A protein surface that mixes exposed hydrophobic side chains with charged ones poses a chemical problem: a binder has to cover the greasy parts without stranding polar groups away from water. The target here, a response regulator from Fulvivirga (possibly one domain of it), presents such a surface where helices lie beside a strand. The binder is a nanobody. Every structure described, and every gain, loss or tie in binding, is a computational estimate rather than a measurement.

Target sequence: MKDTPLILLVEDDDIDAFIVHTMLLKFCGNCNIIRLKNGAEATDYFKNNTNQRPSIVLLDLIMPRMDGKEFLSEMQKDGELSKLPIVILSSSSSFCDMQECEDKGVLKYFVKPLTPDISKEIIHLASVA

Starting nanobody: QVQLQESGGGLVQAGGSLRLSCAASGSILSIENAGWYRQAPGKLRELVAAIINSGLTIYADSVKGRFTISRDNAKNTVYLQMNSLKAEDTAVYYCNAMIETPDYDVDYWGQGTQVTVSS

Here is the predicted structure of the unmutated complex.
């Protein structure tokens, strides 16, 4: 595969976005990262940018305009978007949240803080897409 | 087309100072999170300093008190003032910024500028 992995980061907090960005770039020097600040921006991205599919979508569950669970539900309604590899990276360790995301077909659920091991696994998942 | 261009690198004596500039050009609404990274031969790229959209600054322990990151939003430029330079600061310095464009935030890198600190 010759293409640079594209990672969509759906995260509303600038500090958390900086931390994720810094950790991912430590282990992937050629990854492209696009940050979307909420589910609504993510929805608009997919409506307007159909020519490049992301290798992975990193989603924070807690967002002000459209929470991550609502975003996941909207994606399940679209046959092509339901196939996107979604990984949760969230401060929530709730079993209810984990079960709900599993029921909606997410690829993996990781609990913050982002560690080197989690970062390497995310990069691996992006590279095999 | 958004581009980041670094300038201000070069050769300097130990104890000296340099000021790096990173200018963003193209279709830009704003510079959000931005930072300076450096890479010495055979080492991983490491964060030197960052400035968050809110104005919060973050520094690596090795440069704290010697380096200062700042930005000029009117010029779409991020600066790194490097004082009391040491030989171990020798590296290629890269500017990185998350740039707000009309559509969404996109990550960009500059091409790098060499800083060499001699005894």
């Amino acid at each position: 595969m010759k293409d640079t992995p594209l990672i969509l980061l759906v995260e509303d907090d600038d500090i958390d976005a900086f931390i994720v960005h810094t950790m991912l770039l430590k282990f992937c020097g050629n990854c492209n990262i696009i940050r979307l600040k909420n589910g609504a921006e993510a929805t608009d991205y997919f409506k307007n940018n159909t020519n490049q599919r992301p290798s992975i979508v990193l989603l924070d569950l807690i967002m002000p305009r459209m929470d991550g669970k609502e975003f996941l539900s909207e994606m399940q309604k679209d046959g092509e978007l339901s196939k996107l590899p979604i990984v949760i990276l969230s401060s929530s360790s709730s079993f209810c949240d984990m079960q709900e995301c599993e029921d909606k077909g997410v690829l993996k659920y990781f609990v913050k803080p982002l560690t080197p091991d989690i970062s390497k696994e995310i990069i691996h998942l992006a590279s095999v897409a | 087309q958004v581009q980041l261009q670094e300038s201000g690198g070069g050769l300097v004596q130990a104890g000296g100072s340099l000021r790096l500039s990173c200018a963003a050009s193209g279709s830009i609404l704003s510079i959000e999170n931005a930072g300076w990274y450096r890479q010495a031969p055979g080492k991983l790229r490491e964060l030197v300093a960052a400035i968050i959209n809110s104005g919060l600054t973050i520094y690596a322990d090795s440069v704290k008190g010697r380096f200062t990151i700042s930005r000029d939003n009117a010029k779409n430029t991020v600066y790194l003032q490097m004082n009391s330079l040491k030989a171990e600061d020798t590296a290629v310095y890269y500017c990185n910024a998350m740039i707000e464009t009309p559509d969404y935030d996109v990550d960009y890198w500059g091409q790098g500028t060499q800083v060499t600190v001699s005894s």

Numbering is sequential along each chain, with no antibody scheme. At the outset, the binder's CDR2 loop gathers around target F18 on a helix, while CDR3 pairs with the target strand at I33 and R35. Each step mutates the working design, meaning the best design so far.

We begin with A50Y/Y104W. Binder A50, in CDR2, rests on target F18, while Y104, in CDR3, lies against target I34, L36 and Y45 and hydrogen-bonds to N49. The pair is predicted to leave the binder about as able to bind, and is not kept. Y50 still meets target F18, and W104 retains only L36 and Y45. The larger rings seem to offer no net advantage, though their effects could cancel.

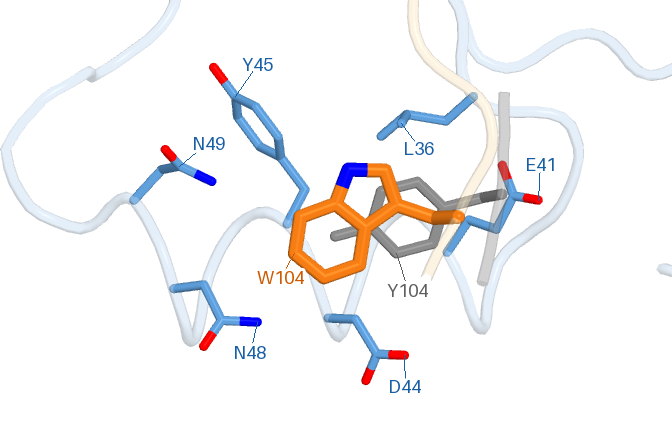
Y104W near target L36, E41, D44, Y45, N48 and N49, with the old binder laid onto the new pose, the old side chain gray, the new one orange and target residues blue. Here and below, any dashes link polar atoms that lie close in one sampled model; a bond that most other predictions lack is treated as absent in the text.

E32Q removes a charge from CDR1, where glutamate forms salt bridges with target R35 and K37 but sits near the acidic D14. I'd call it neutral for predicted binding, so E32 stays. The glutamine only grazes target K37; lost attraction may be balanced by relief from repulsion.

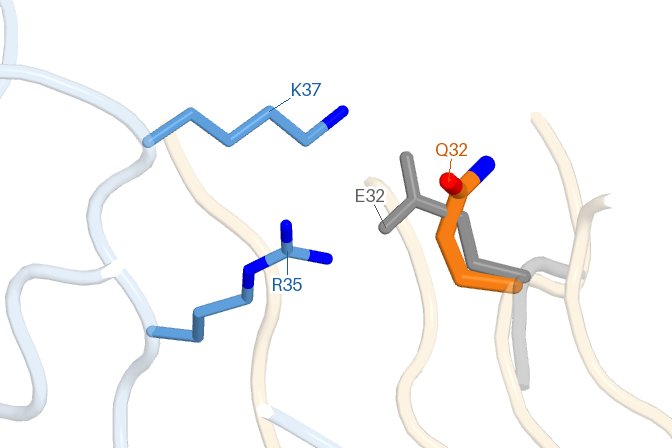
E32Q beside target R35 and K37.

L56Q changes a CDR2 leucine that only brushes target I15. The variant is predicted to bind about as well and is set aside. Glutamine makes the same marginal contact, so its polarity probably matters little here.

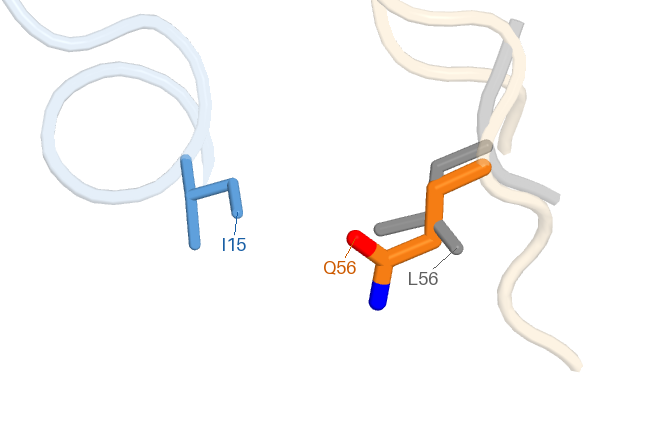
L56Q beside target I15.

N33F replaces a CDR1 asparagine that hydrogen-bonds to the backbone of target D14. What this does to computed binding is improve it, and N33F enters the working design. The ring settles against target A17, F18 and H21, while binder N53 loses its own hydrogen bond to D14. Covering this helix face plausibly repays more than polar bonds that water can also supply.

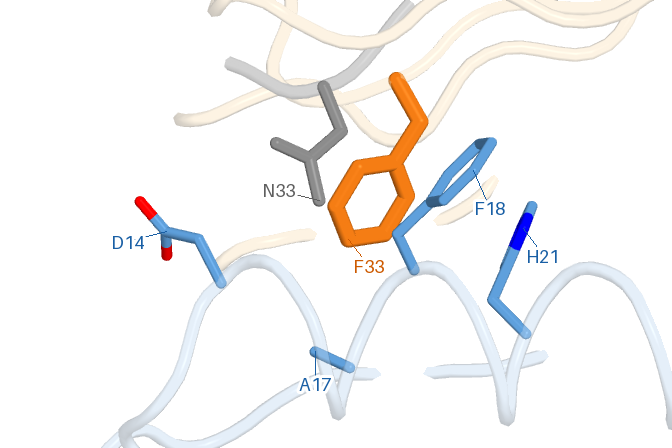
N33F among target D14, A17, F18 and H21.

E100R reverses the charge of a CDR3 residue that forms a salt bridge with target K37. In this model, it appears to leave the binder better at binding, and it is carried forward. Arginine lies along target K37 despite their like charges. Binder L47 gains contact with target T22, and binder E32 loses its salt bridges. These contacts do not readily explain the gain.

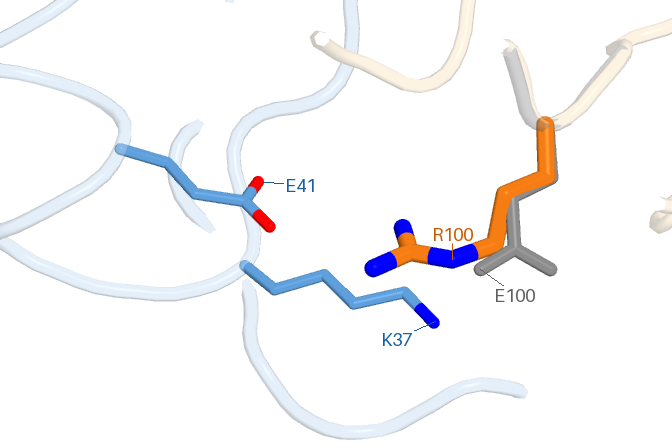
E100R with target K37 and E41.

I52L moves the branch point of a CDR2 side chain resting on target F18. The variant is expected to be just as able to bind, so I52 remains. Leucine reaches target I15 as well as F18, and binder E32 regains its bridge to K37, but framework residues Y37 and L47 lose their packing against target L25 and T22. It looks like an even trade.

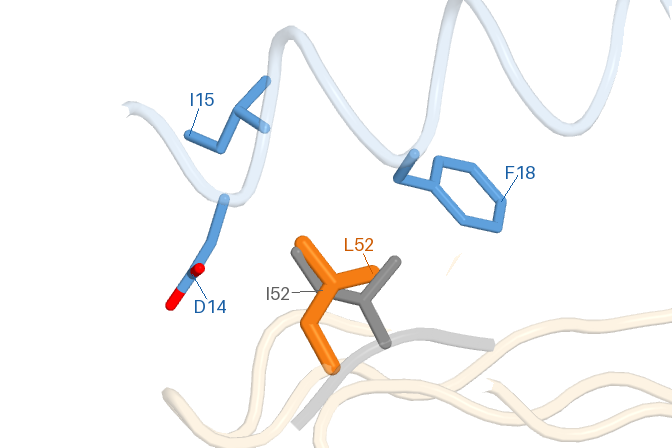
I52L near target D14, I15 and F18.

I52A/I58E alters two CDR2 isoleucines that both lean on target F18. I'd call the pair a predicted winner, and both join the working design. A52 still touches target F18, while E58 forms a salt bridge with target K26. Binder R45 and L47 also gain contacts with target G29 and K26, respectively. Less bulk and a new charge pair may let the binder settle differently along the helix, but neither mutation can take the credit alone.

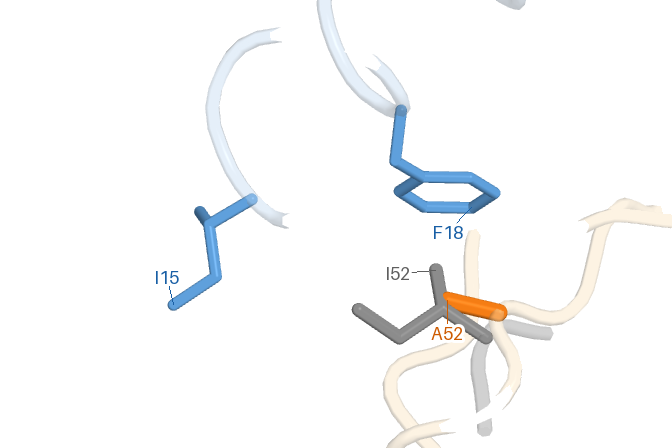
I52A with target I15 and F18.

M98F changes a CDR3 methionine lying against target H21, I33 and R35. The variant is predicted to bind better and becomes the working design. Phenylalanine has the same neighbours, suggesting that a rigid ring fills this space between helix and strand better than a flexible chain. Binder R100 also gains a salt bridge with target E41, although binder Y104 lets go of target L36.

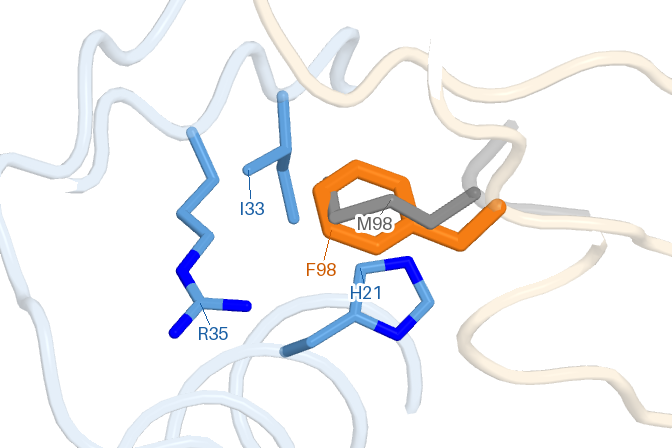
M98F among target H21, I33 and R35.

F98I/D107L replaces that ring together with CDR3's D107, which touches and hydrogen-bonds to target H21. The computed effect is to reduce binding, and the pair is dropped. I98 keeps target H21 and I33 but misses R35. L107 trades H21 for target L25 and I33, pairing with the latter's backbone. Poorer filling at 98 or loss of the aspartate's bond could be responsible.

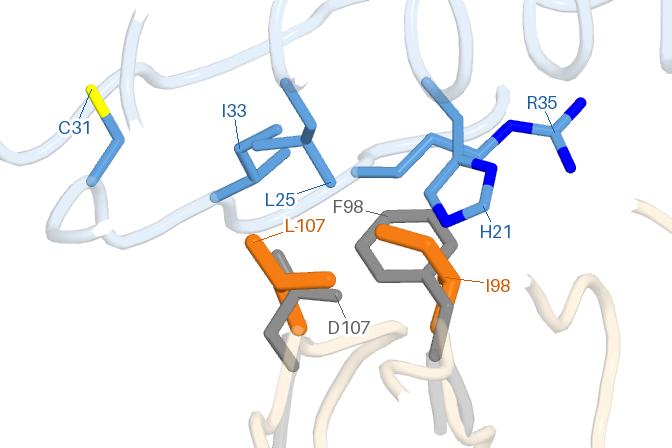
F98I/D107L with target H21, L25, C31, I33 and R35.

R100N puts a short, neutral amide in place of the arginine that lies along target K37 and pairs with E41. In this model, the binder appears far worse at binding, so R100 stays. Asparagine scarcely reaches target K37, and the salt bridge is gone. Since arginine also outperforms glutamate, its combination of reach and positive charge probably matters.

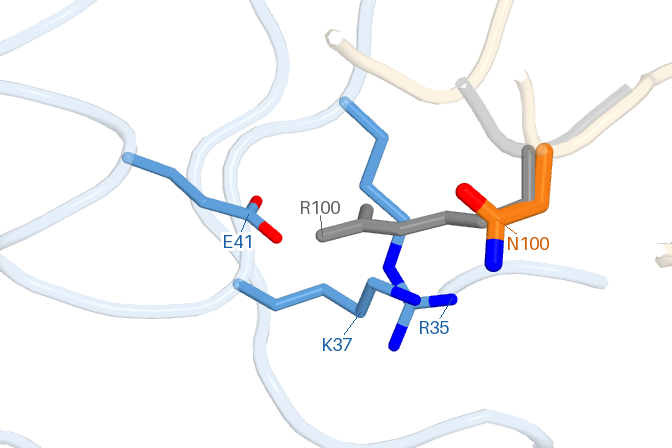
R100N near target R35, K37 and E41.

F33Y adds a hydroxyl to the binder ring covering target A17, F18 and H21. It is predicted to leave the binder far less able to bind, and is discarded. No reliable bound arrangement emerges, so there are no new contacts to interpret. One possibility is that this spot offers the hydroxyl neither room nor a partner.

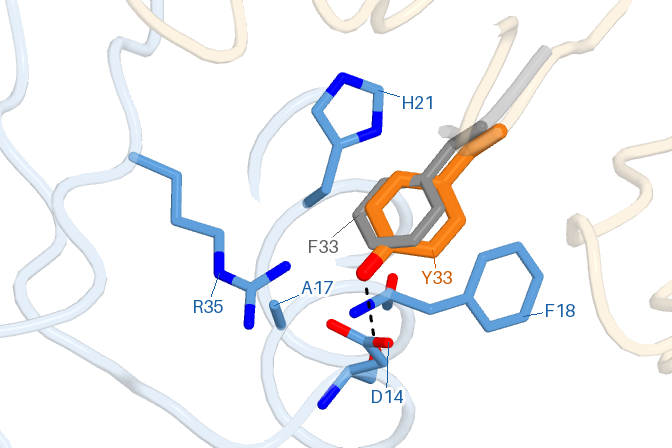
F33Y with target D14, A17, F18, H21 and R35.

D103K/D107E changes two CDR3 aspartates: D103 skims target L36 and E41, and D107 hydrogen-bonds to target H21. I'd call this a predicted loser by a wide margin, and neither mutation is kept. K103 remains peripheral. E107 keeps the bond to target H21, adds one to the I33 backbone and touches L25 and I33. However, binder R45, L47 and E58 lose packing along the target helix and the loop beyond it, so the local gains may come at the expense of the wider fit.

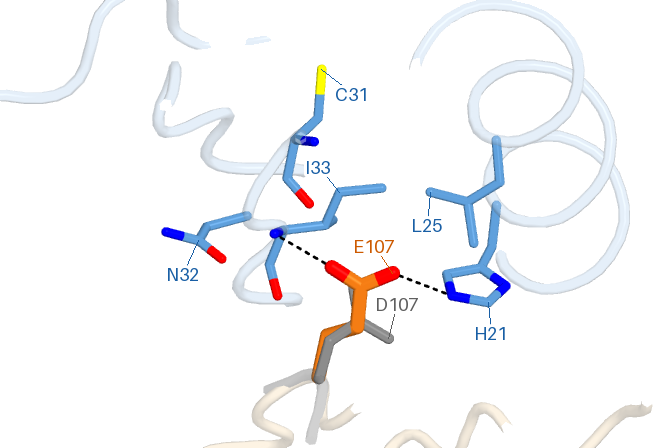
D107E near target H21, L25, C31, N32 and I33.

F98Y adds a hydroxyl to the binder ring that meets target H21, I33 and R35. The variant is computed to bind far worse, so F98 stays. Tyrosine keeps those neighbours, adds target I34 and hydrogen-bonds to the R35 backbone. Other polar contacts appear too, but binder R100 loses target E41. That loss, or the cost of stripping water from the hydroxyl, may outweigh the new bonds.

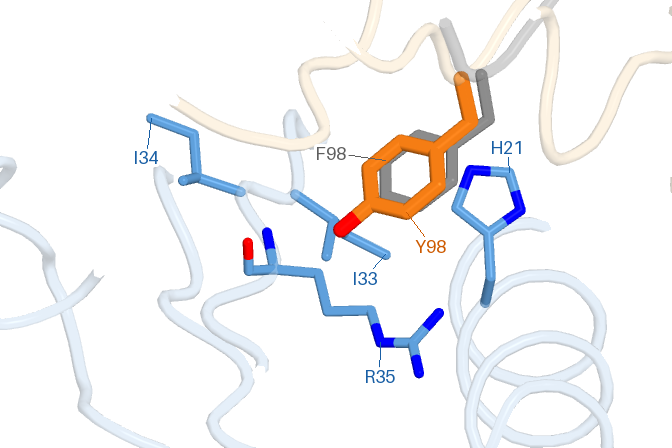
F98Y among target H21, I33, I34 and R35.

Y104R/D107S replaces the CDR3 tyrosine resting on target I34 and Y45 and the aspartate bonded to target H21. What the pair does to predicted binding is reduce it sharply, and the working design stands. The complex cannot be placed with confidence. Losing both aromatic packing and a polar anchor is a plausible cause, but their shares cannot be separated.

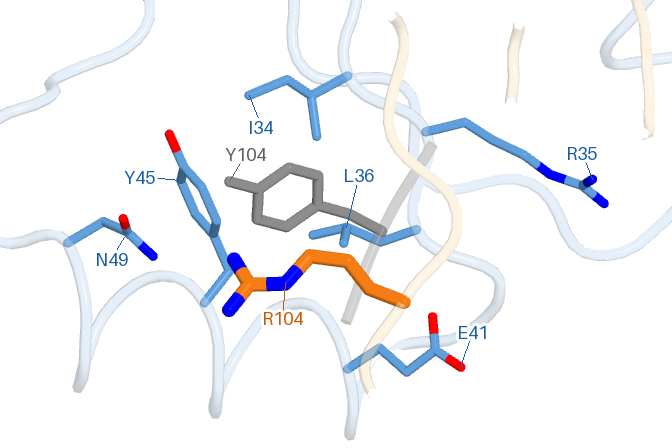
Y104R with target I34, R35, L36, E41, Y45 and N49.

D105G removes a CDR3 side chain that lies against target R35 and forms a salt bridge with it, at a point where their backbones also pair. In this model, it appears to leave the binder worse at binding, and it is not kept. The backbone bond survives and binder E32 picks up target R35, but binder E58 loses its bridge to K26. Glycine's flexibility may make the loop costlier to hold in place.

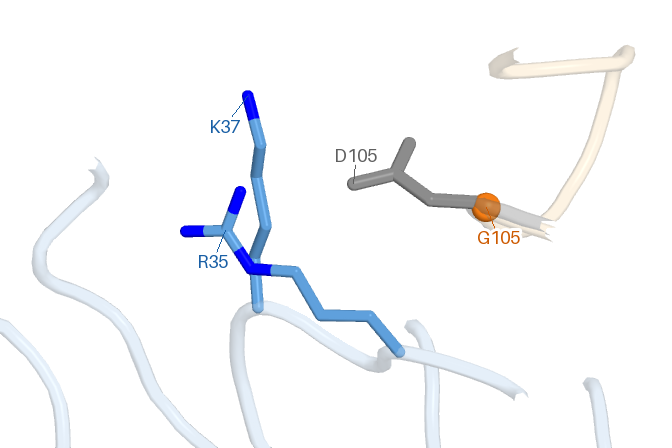
D105G beside target R35 and K37.

A52T puts a branched, polar side chain where the CDR2 alanine touches target F18. It is expected to leave the binder much less able to bind, so A52 remains. Threonine still meets F18, but binder E58 and D107 lose packing against target T22 and H21. Earlier designs accommodate isoleucine and leucine here, so size alone is a weak explanation. The hydroxyl may be unwelcome, or the fit may have tightened since then.

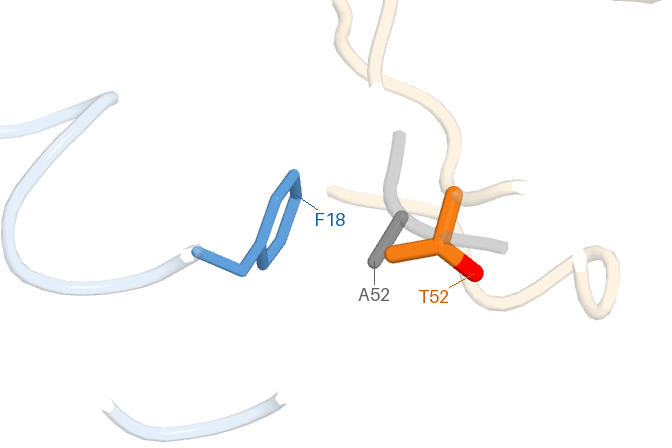
A52T beside target F18.

F33L exchanges the CDR1 ring on target A17, F18 and H21 for an aliphatic side chain. I'd call it a heavy loser in the prediction, and F33 stays. Leucine touches target F18, H21 and T22 but misses A17, and binder A50 comes away from F18. With asparagine and tyrosine also inferior, the position seems to favor a flat, wholly nonpolar ring.

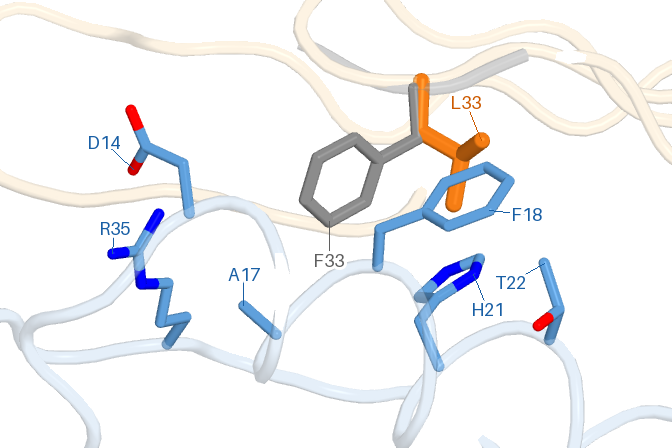
F33L among target D14, A17, F18, H21, T22 and R35.

D105S puts serine in place of the CDR3 aspartate that engages target R35 through both side chain and backbone. The variant is predicted to bind about as well, leaving the working design unchanged. As with glycine, only the backbone bond remains, and binder E32 pairs with target R35. The comparison suggests that the charge at 105 is dispensable, while having a side chain helps restrain the backbone.

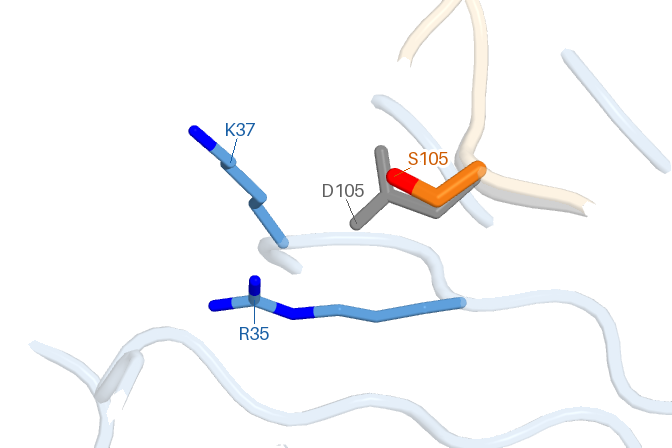
D105S beside target R35 and K37.

The best design overall carries N33F/I52A/I58E/M98F/E100R. It is predicted to bind far better than the starting nanobody, and its interface is modelled with confidence.

Final sequence: QVQLQESGGGLVQAGGSLRLSCAASGSILSIEFAGWYRQAPGKLRELVAAIANSGLTEYADSVKGRFTISRDNAKNTVYLQMNSLKAEDTAVYYCNAFIRTPDYDVDYWGQGTQVTVSS

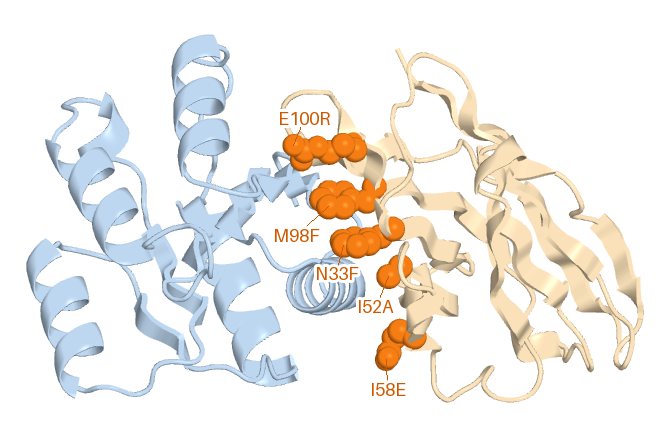
The whole final complex, with the target pale blue, the binder pale orange and side chains that differ from the start as orange spheres.

The predictions favor an interface built around phenylalanines at binder positions 33 and 98, the first covering target A17, F18 and H21, the second spanning H21, I33 and R35. Around them, they favor a long, positive side chain at 100 within reach of target E41. They also favor alanine at 52 against target F18 together with glutamate at 58 facing K26, a benefit established only as a pair.

Along the target strand, binder 105 supplies a backbone bond to R35 and accepts aspartate or serine. An aromatic residue at 104 and aspartate at 107 are sensible to retain, though the evidence comes from combined mutations. Binder 32 and 56 tolerate glutamine, at least in the starting design.

The predictions argue against hydroxyl groups at binder 33, 52 and 98, leucine at 33, a short amide at 100 and glycine at 105. On this surface, they reward well-fitted nonpolar rings more reliably than extra hydrogen bonds.